The nanobody covered a patch where two kinds of surface met: loops carrying several charged side chains, and neighboring helices offering a greasy strip edged with more charge. The target was 2-amino-4-hydroxy-6-hydroxymethyldihydropteridine pyrophosphokinase from a Gammaproteobacteria bacterium, an enzyme of folate biosynthesis. The structures were modelled, and each verdict on binding was a prediction drawn from the modelled interface; nothing was measured.

The target sequence, which may be one domain of the protein: MPLLVLCIGSNENAAVNIRRALTELERRYGPLRCSNVYRSAAMGFDGADFLNLAALAETDEAVPDAISWLKQLELRLGRVPDRPSFSSRPIDIDVFVPGAADGAHGSLTVSHREVLDSAFILRPLAELLPDHKLAPDGPDLVELWTRFDKSRHPLSRVNLD

The starting nanobody: QVQLQESGGGLVQAGSSLRLACAATGSISSLYRMGWYRQAPGKQRGMVAIIRADGSTEYADSVKGRFTISRDNAKNTVYLQMNSLKPEDTATYYCHAIYDDDDSGGGGNLFYWGQGTQVTVSS

Backbone model:
């Protein structure tokens, strides 16, 4: 069964919005396997802390169809009736496509550079896909996480309850 | 939670053998994989060998044919048999284990590391 790999984040009413997203994802895809949830500090003074996690779903749905549905879900969960979706996105849901070239599926996919550079992406993905290698001869995600400079990118585990 | 305890390290001459062991204790759930990583002075920690729940294994190129990973399921223990040791095998060796989280706490895999055991190979 093919896996849909999701990277989920929020910095606005984050615990509530992530739970809402997970409920809708479970309704569409059935049982999810989720990583732990991690909080990271906002960079500088522009915003609230982020909460991030990753999730796996088993589905035969093609990646472009999943992306289309996820775009609609993001709008529904962040929609303010009078505002464009750009200004009202309390939830981000991106797809990580194992083995795909960067940019192959457009703006809602996670690039290899984002995995390498972002603790809040790498740590949750390493929990769910510990054997995955971004390059065939390279390190797996666990090894990448052990090498990651955690002092510059602190994460703390949180509970959504 | 799980504790990992390594044993079997030491100082040996090149060409010698050592056997490392890593015993897992505590609240053990379903194993996903166990393995060994190593870190030499001035180097990053790197994979040496892993064994998965289904028994499949993977080795770093530098140790293929010399090192063998095995597991005793009944004792929740993984072993690394290291033959034909070379000075470049000198490192701190860390046990790593990944378990499925069947309980509370998010549902993701649980990662554990041992404290490490020193292996020094003199020429």
């Amino acid at each position: 069964m093919p896996l849909l790999v999701l990277c989920i984040g929020s910095n606005e009413n984050a615990a509530v919005n992530i739970r809402r997203a997970l409920t809708e994802l479970e309704r569409r895809y059935g049982p999810l396997r989720c990583s732990n949830v991690y909080r990271s500090a906002a960079m500088g003074f522009d915003g609230a802390d982020f909460l991030n996690l990753a999730a796996l779903a088993e589905t035969d749905e093609a990646v472009p169809d999943a992306i289309s549905w996820l775009k609609q879900l993001e709008l529904r969960l962040g929609r303010v009736p009078d505002r464009p979706s750009f200004s009202s996105r309390p939830i981000d849901i991106d797809v990580f496509v194992p083995g795909a070239a960067d940019g192959a599926h457009g703006s809602l996919t996670v690039s290899h550079r984002e995995v390498l550079d972002s603790a809040f992406i790498l740590r949750p993905l390493a929990e769910l896909l510990p054997d995955h290698k971004l390059a065939p001869d390279g390190p797996d995600l666990v090894e990448l996480w052990t090498r990651f400079d955690k002092s510059r990118h602190p994460l703390s585990r949180v509970n959504l309850d | 939670q799980v504790q990992l305890q390594e044993s079997g390290g030491g100082l040996v001459q090149a060409g010698s053998s050592l056997r490392l062991a890593c015993a897992a204790t505590g609240s053990i759930s379903s194993l996903y994989r166990m393995g060994w990583y190593r870190q030499a002075p001035g180097k990053q920690r790197g994979m040496v060998a892993i064994i998965r729940a289904d028994g499949s294994t993977e080795y770093a190129d530098s140790v293929k044919g010399r090192f063998t990973i095995s597991r005793d399921n009944a004792k929740n223990t993984v072993y690394l048999q290291m033959n034909s040791l070379k000075p470049e095998d000198t490192a701190t060796y860390y046990c790593h284990a990944i378990y499925d989280d069947d309980d509370s706490g998010g549902g993701g895999n649980l990662f554990y590391w041992g404290q490490g055991t020193q292996v020094t190979v003199s020429s």

In the starting model, the binder's Arg33 in CDR1 and Arg52 in CDR2 formed salt bridges with the target's Asp131, and Arg33 also reached the target's Asp140. The binder's Glu58 paired with the target's Lys133. From CDR3, Phe111 lay against the target's Ala126, Glu127 and Val142, while Gly108 and Asn109 met the target's loop around Cys34 and the helix at Glu127. Framework residues completed the edge, with Tyr37 against the target's Glu143, Gln44 against its Arg147 and Trp113 against its Thr146.

The first mutant carried two CDR3 edits, glycine 106 to tyrosine and asparagine 109 to proline. It came out ahead in the prediction and became the working design. Asn109 had used its side chain to hydrogen-bond the target's Arg33 and the backbone of Glu127. Pro109 gave up those bonds, kept its contact with Glu127 and made a backbone hydrogen bond to the target's Asn36. Gly108 moved its backbone bond from Cys34 to Asn36, and Tyr106 made only marginal contact. Phe111 also gained contact with the target's Arg123, which may have contributed, though the pair was not separated.

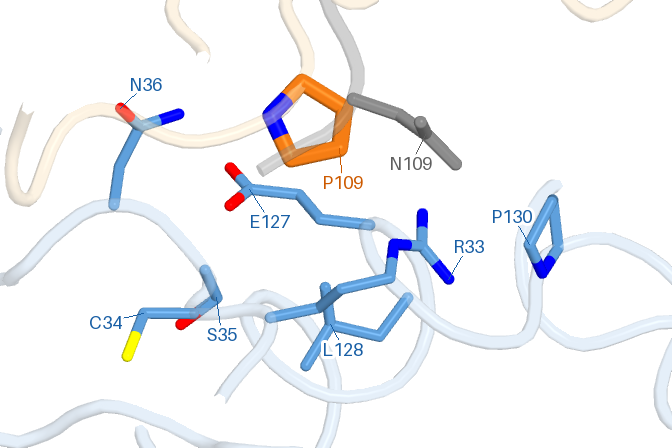
Asparagine 109 to proline, with the old side chain in gray, the new one in orange and target residues, including Arg33, Asn36 and Glu127, in blue. In every panel, a dashed line is a polar contact in that particular model; the description keeps to bonds found in a majority of the models.

Next came arginine 33 to valine in CDR1 with aspartate 100 to glutamine in CDR3. This mutant ranked far worse, and the working design stood. Arg33 had paired with the target's Asp131 and Asp140 and rested on Pro130 and Val142, whereas Asp100 had no steady contact. The model could not place the mutant reliably. Valine has no charge to offer two aspartates, a likely part of the problem.

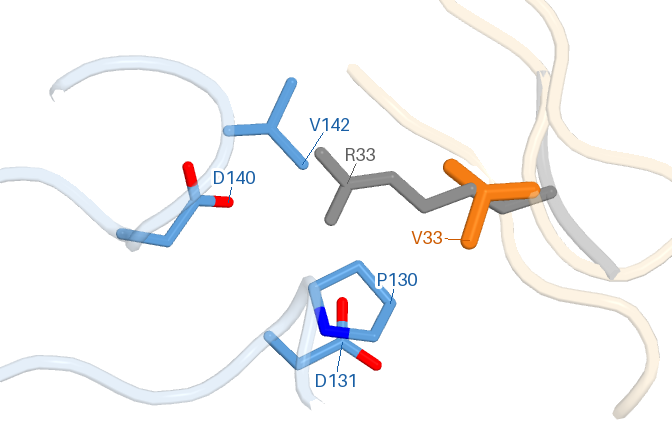
Arginine 33 to valine, laid onto the earlier design's pose, near the target's Pro130, Asp131, Asp140 and Val142.

Another mutant combined arginine 33 to leucine with phenylalanine 111 to valine. Predicted affinity was far lower, so neither edit was kept. Leucine could fill space beside Pro130 but could not pair with the target's acids. Phe111 had been lying across Arg123, Ala126, Glu127, Val142 and Trp145, a broad contact that the smaller valine probably could not match. No dependable pose emerged, and the two edits could not be judged apart.

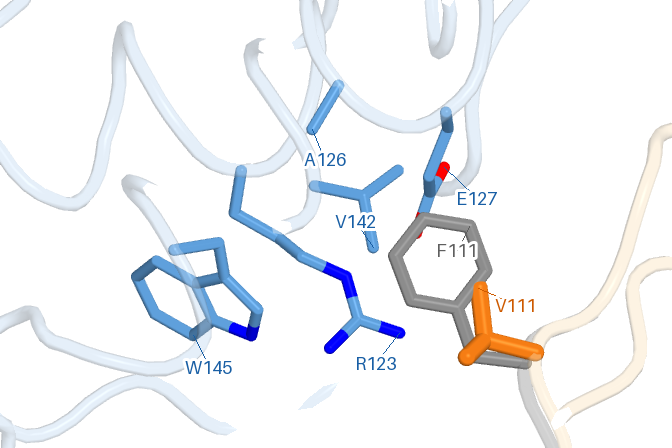
Phenylalanine 111 to valine, laid onto the earlier design's pose, with the target's Arg123, Ala126, Glu127, Val142 and Trp145.

Proline 109 to phenylalanine and leucine 110 to serine were then tried together in CDR3. The predicted effect was negative, and the working design was unchanged. Phe109 touched the target's Glu127, Leu128 and Pro130 and formed a backbone-to-backbone bond with Glu127, but lost Pro109's bond to Asn36. Gly108 switched its bond from Asn36 back to Cys34, and the binder's Asp100 gained a salt bridge with the target's Arg33. Ser110 lost even the slight contact Leu110 had made. On paper much of this looked favorable, so the contacts do not explain the drop.

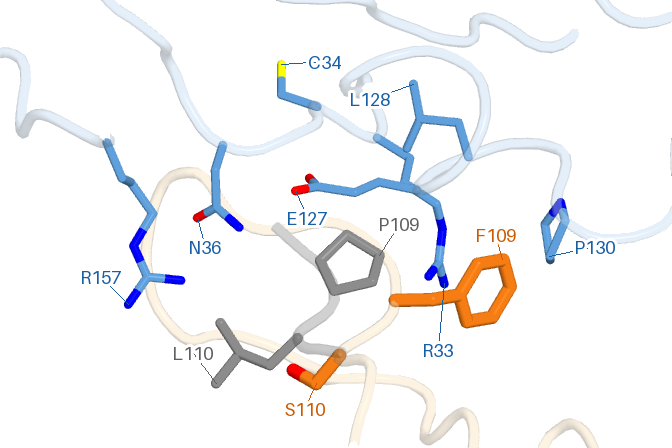
Proline 109 to phenylalanine and leucine 110 to serine, near the target's Asn36, Glu127, Leu128, Pro130 and Arg157.

Arginine 33 to tyrosine was paired with aspartate 100 to glutamate. The pair was expected to reduce affinity by a large margin and was dropped. Tyrosine is large and polar but does not carry arginine's positive charge, so the salt bridges to the target's Asp131 and Asp140 had no replacement. Glu100 kept the acid of a residue that had no steady partner in the working design. Again the model gave no trustworthy placement.

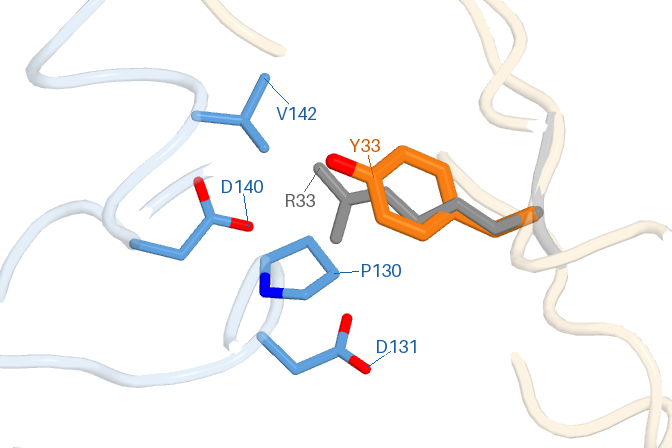
Arginine 33 to tyrosine, laid onto the earlier design's pose, near the target's Pro130, Asp131, Asp140 and Val142.

The following mutant joined arginine 33 to leucine with glycine 108 to threonine. It fell far behind in the prediction, leaving the working design as it was. Leucine again left the target's Asp131 and Asp140 without a positive partner, the likelier source of trouble. Gly108 had supplied a backbone hydrogen bond to the target's Asn36; whether threonine could do so remained unknown, because the pose was unreliable.

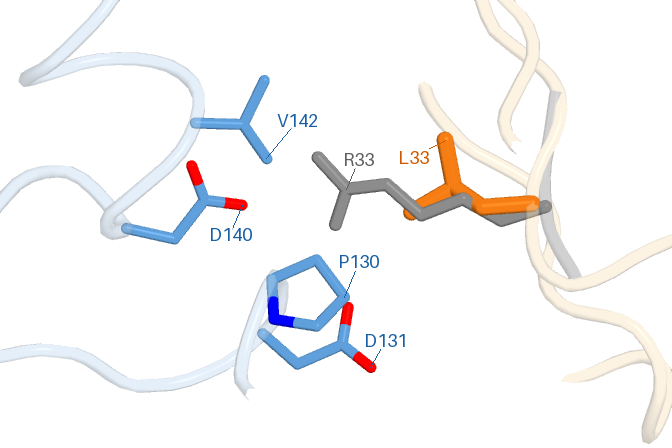
Arginine 33 to leucine, laid onto the earlier design's pose, with the target's Pro130, Asp131, Asp140 and Val142.

Arginine 52 to asparagine, in CDR2, was tested with leucine 110 to methionine. The mutant ranked far worse and was not carried forward. Arg52 had lain against the target's Asp131 and formed a salt bridge with it; Asn52 made only slight contact there. The binder's Arg33 also lost its salt bridge to Asp131. Met110 did settle against the target's Arg157, but that gain did not offset the rest. Losing a positive charge opposite an aspartate probably weighed heavily.

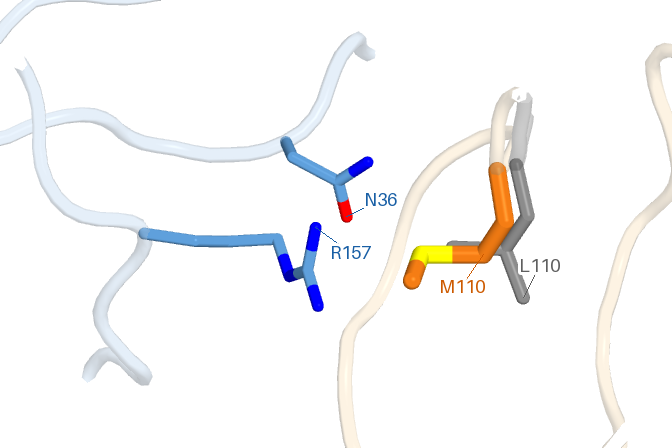
Leucine 110 to methionine, shown with the target's Asn36 and Arg157.

Tyrosine 32 to phenylalanine, in CDR1, came with leucine 110 to aspartate. This mutant was expected to enhance affinity and replaced the working design. Position 32 had no steady target contact before or after the edit. Asp110, by contrast, formed salt bridges with the target's Arg123 and Arg157 where Leu110 had made only slight contact. It also sat near Glu127, a like charge. The new pairing with two arginines was the most plausible source of the gain.

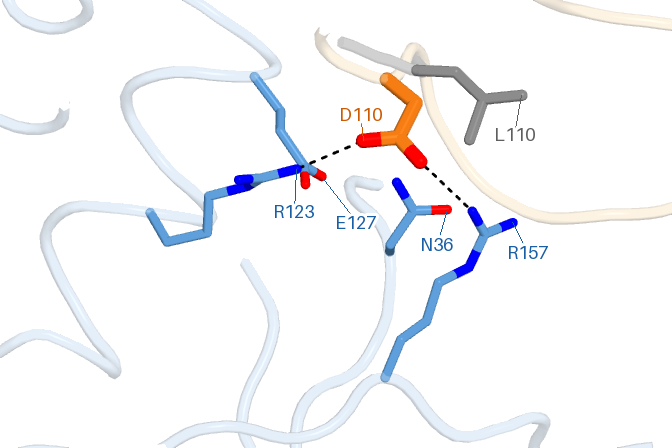
Leucine 110 to aspartate, near the target's Asn36, Arg123, Glu127 and Arg157.

Arginine 52 to serine and tyrosine 106 to serine formed the next pair. Predicted affinity was much lower, and both edits were discarded. Ser52 still hydrogen-bonded the target's Asp131 but could not form the salt bridge Arg52 had made. At position 106, a marginal contact with the target's Arg157 became an equally marginal one with Asn159. The lost charge at position 52 was the clearer change, though the edits were not tested singly.

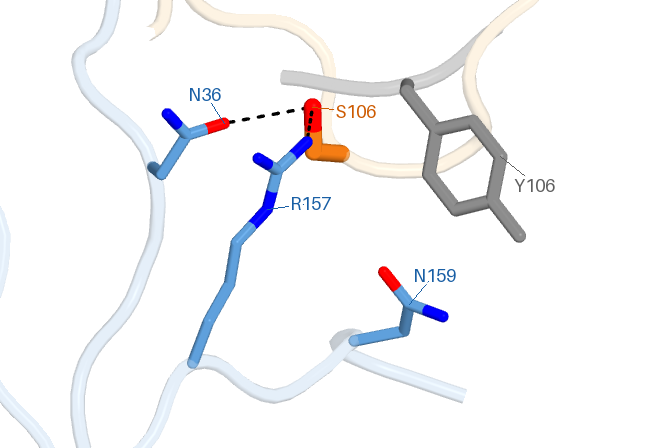
Tyrosine 106 to serine, near the target's Asn36, Arg157 and Asn159.

Arginine 33 to glutamine was combined with phenylalanine 111 to tyrosine. The prediction put this mutant far behind the working design, which was retained. Glutamine is polar but neutral, so it could not restore arginine's salt bridges to the target's Asp131 and Asp140. Tyr111 kept an aromatic ring but added a hydroxyl in a largely greasy setting. Without a reliable pose, the share owed to each edit stayed open.

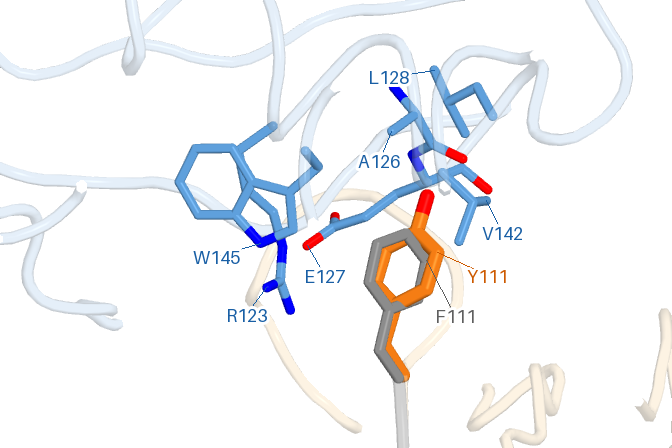
Phenylalanine 111 to tyrosine, laid onto the earlier design's pose, with the target's Arg123, Ala126, Glu127, Val142 and Trp145.

Tyrosine 106 to glutamine was tried with phenylalanine 111 to isoleucine. It came out behind in the prediction, and the working design did not change. Ile111 still touched the target's Arg123, Ala126 and Glu127, but no longer reached Val142 or Trp145. Gln106 made only fleeting contact with Asn159 and Leu160. The smaller, non-aromatic side chain at position 111 offered the simplest explanation.

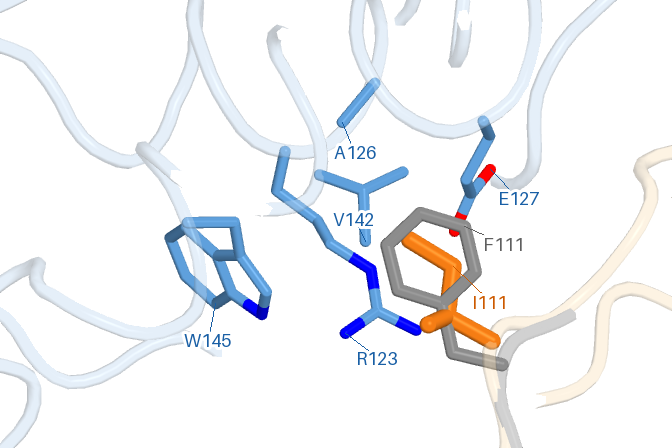
Phenylalanine 111 to isoleucine, with the target's Arg123, Ala126, Glu127, Val142 and Trp145.

Arginine 52 to tyrosine then appeared alongside aspartate 110 to threonine. The predicted effect was strongly negative, so the working design held its place. Both edits removed a charge that had an opposite partner: Arg52 had paired with the target's Asp131, and Asp110 with the target's Arg123 and Arg157. Either loss could have hurt. The model found no convincing placement that might have separated them.

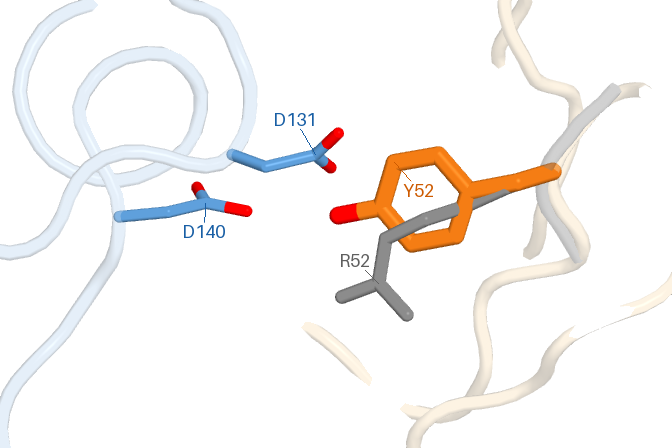
Arginine 52 to tyrosine, laid onto the earlier design's pose, near the target's Asp131 and Asp140.

Glycine 108 to serine and proline 109 to glutamine changed neighboring CDR3 positions. The double mutant ranked far worse and was set aside. Yet Ser108 hydrogen-bonded the target's Arg33 and Cys34, and Gln109 bonded to Arg33 while keeping the backbone bond to Asn36 and the contact with Glu127. Elsewhere, the binder's Phe32 met Pro130, Asp100 paired with Arg33 and Tyr106 reached Leu22. The listed contacts looked richer, not poorer, and do not account for the result.

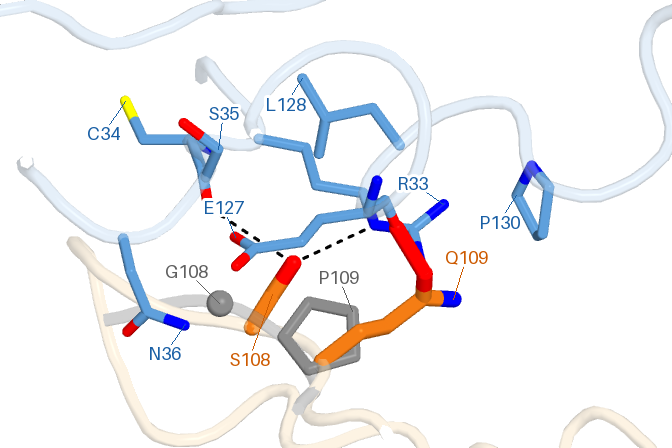
Proline 109 to glutamine and glycine 108 to serine, near the target's Arg33, Cys34, Asn36 and Glu127.

Phenylalanine 32 to valine was paired with aspartate 103 to arginine. This mutant ranked better and became the new working design. Val32 made slight contact with the target's Pro130, and Arg103 had no steady contact. The changes lay elsewhere: the binder's Asp100 gained a salt bridge with the target's Arg33, while Asp110 lost its bridge to Arg123 and its closeness to Glu127. The new charge pairing at Asp100 may have helped, but neither edit could claim the gain alone.

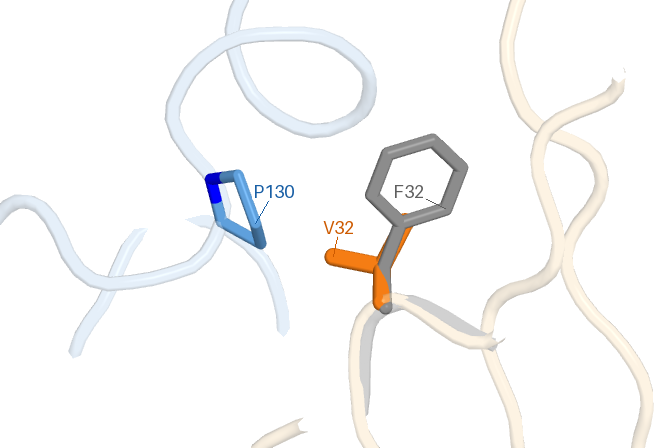
Phenylalanine 32 to valine, shown with the target's Pro130.

Arginine 52 to tyrosine returned, this time with glycine 108 to tyrosine. Predicted affinity dropped sharply, and the working design remained in place. The modelled binder sat differently on the target. Tyr108 lay against Tyr38, Arg123, Trp145, Leu155 and Ser156, while Tyr52 made only slight contact with Arg33 and Pro130. Swapping glycine for a bulky aromatic may have forced the shift, though the loss of Arg52's charge came with it.

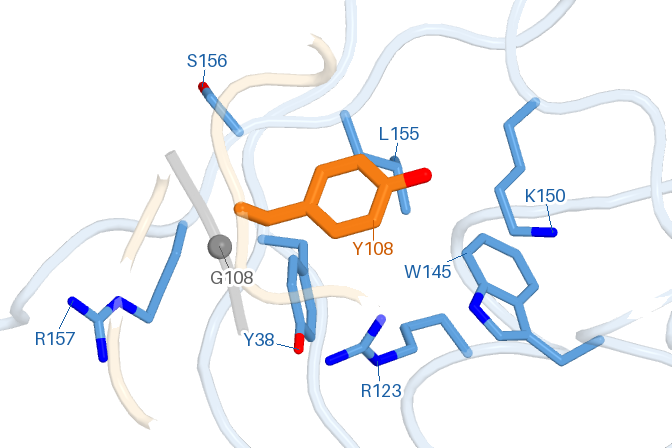
Glycine 108 to tyrosine, with the old binder laid onto the new pose, near the target's Tyr38, Arg123, Trp145, Leu155 and Ser156.

Serine 104 to aspartate accompanied proline 109 to asparagine. The pair came out far behind in the prediction and was not kept. Asn109 recovered its starting contacts, hydrogen-bonding the target's Arg33 and the backbone of Glu127, but the backbone bond from position 109 to Asn36 disappeared, as did Gly108's. The binder's Arg33 also lost its hydrogen bond to the backbone of Pro130. Asp104 had no steady contact. Those lost bonds may have contributed, but they did not clearly explain so large a fall.

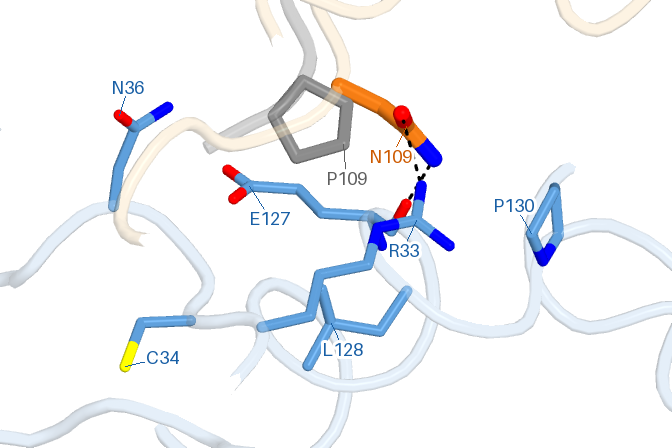
Proline 109 to asparagine, near the target's Arg33, Cys34, Asn36, Glu127 and Pro130.

Aspartate 100 to isoleucine was tested with proline 109 to valine. This mutant was expected to reduce affinity greatly, and the working design was kept. Ile100 could not maintain the salt bridge Asp100 had made with the target's Arg33. Val109 still touched Glu127, but the backbone bonds from positions 108 and 109 to Asn36 were gone, and the binder's Arg103 now sat near the target's Arg157, a like charge. Losing the acid at position 100 probably hurt, alongside whatever the valine cost.

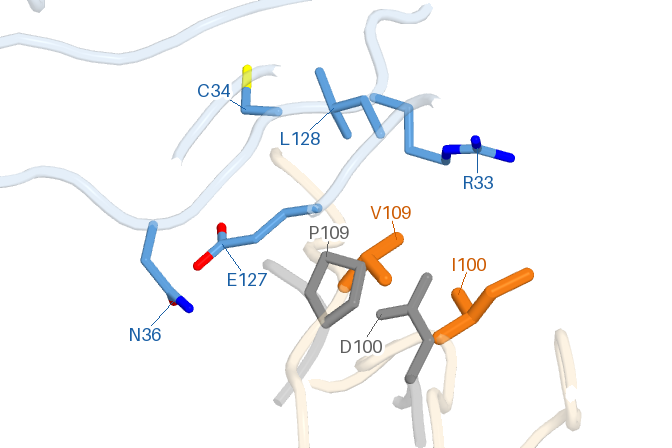
Proline 109 to valine and aspartate 100 to isoleucine, near the target's Arg33, Cys34, Asn36, Glu127 and Leu128.

The best design overall was the mutant that brought in Val32 and Arg103, built on the earlier Tyr106, Pro109 and Asp110. It ranked far better than the starting nanobody in the prediction: QVQLQESGGGLVQAGSSLRLACAATGSISSLVRMGWYRQAPGKQRGMVAIIRADGSTEYADSVKGRFTISRDNAKNTVYLQMNSLKPEDTATYYCHAIYDDDRSGYGGPDFYWGQGTQVTVSS

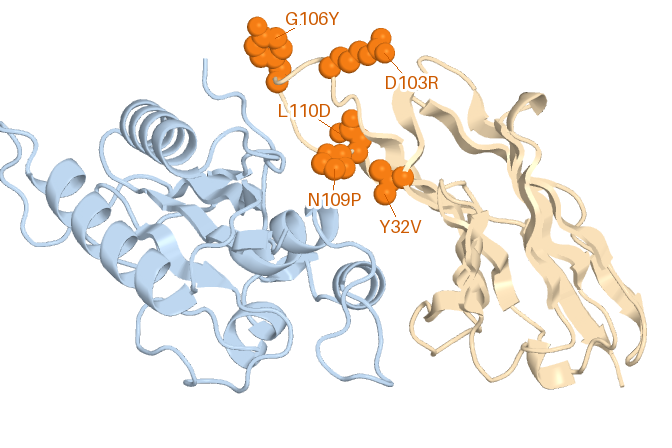
The whole modelled complex, with the target in pale blue, the binder in pale orange and the side chains that differ from the start as orange spheres.

The predictions favored, above all, positive charge facing the target's Asp131 and Asp140. Binder position 33 wanted arginine: valine, leucine, tyrosine and glutamine all fell far behind, though always with a second edit. Position 52 also favored arginine, since asparagine, serine and tyrosine fared badly in every pairing. Around the target's arginines the preference reversed. Aspartate at position 110 suited Arg157, and at first Arg123 too, despite the nearby Glu127; an acid at position 100 could pair with the target's Arg33.

At position 111, phenylalanine suited the strip formed by Ala126, Val142 and Trp145. Isoleucine lost part of that contact, while valine and tyrosine were tested only beside harmful changes at Arg33. The predictions also favored Gly108 and Pro109, whose backbones bonded to Asn36. Every replacement tried from that pairing ranked worse, even when it added contacts, so new hydrogen bonds there were a poor guide. Position 32 was more permissive, with phenylalanine and then valine both appearing in improved designs. For the next binder, the predictions support keeping the two arginines, the acids facing the target's arginines, the phenylalanine and the glycine-proline pair, and avoiding neutral substitutes at the charged positions or bulk at position 108.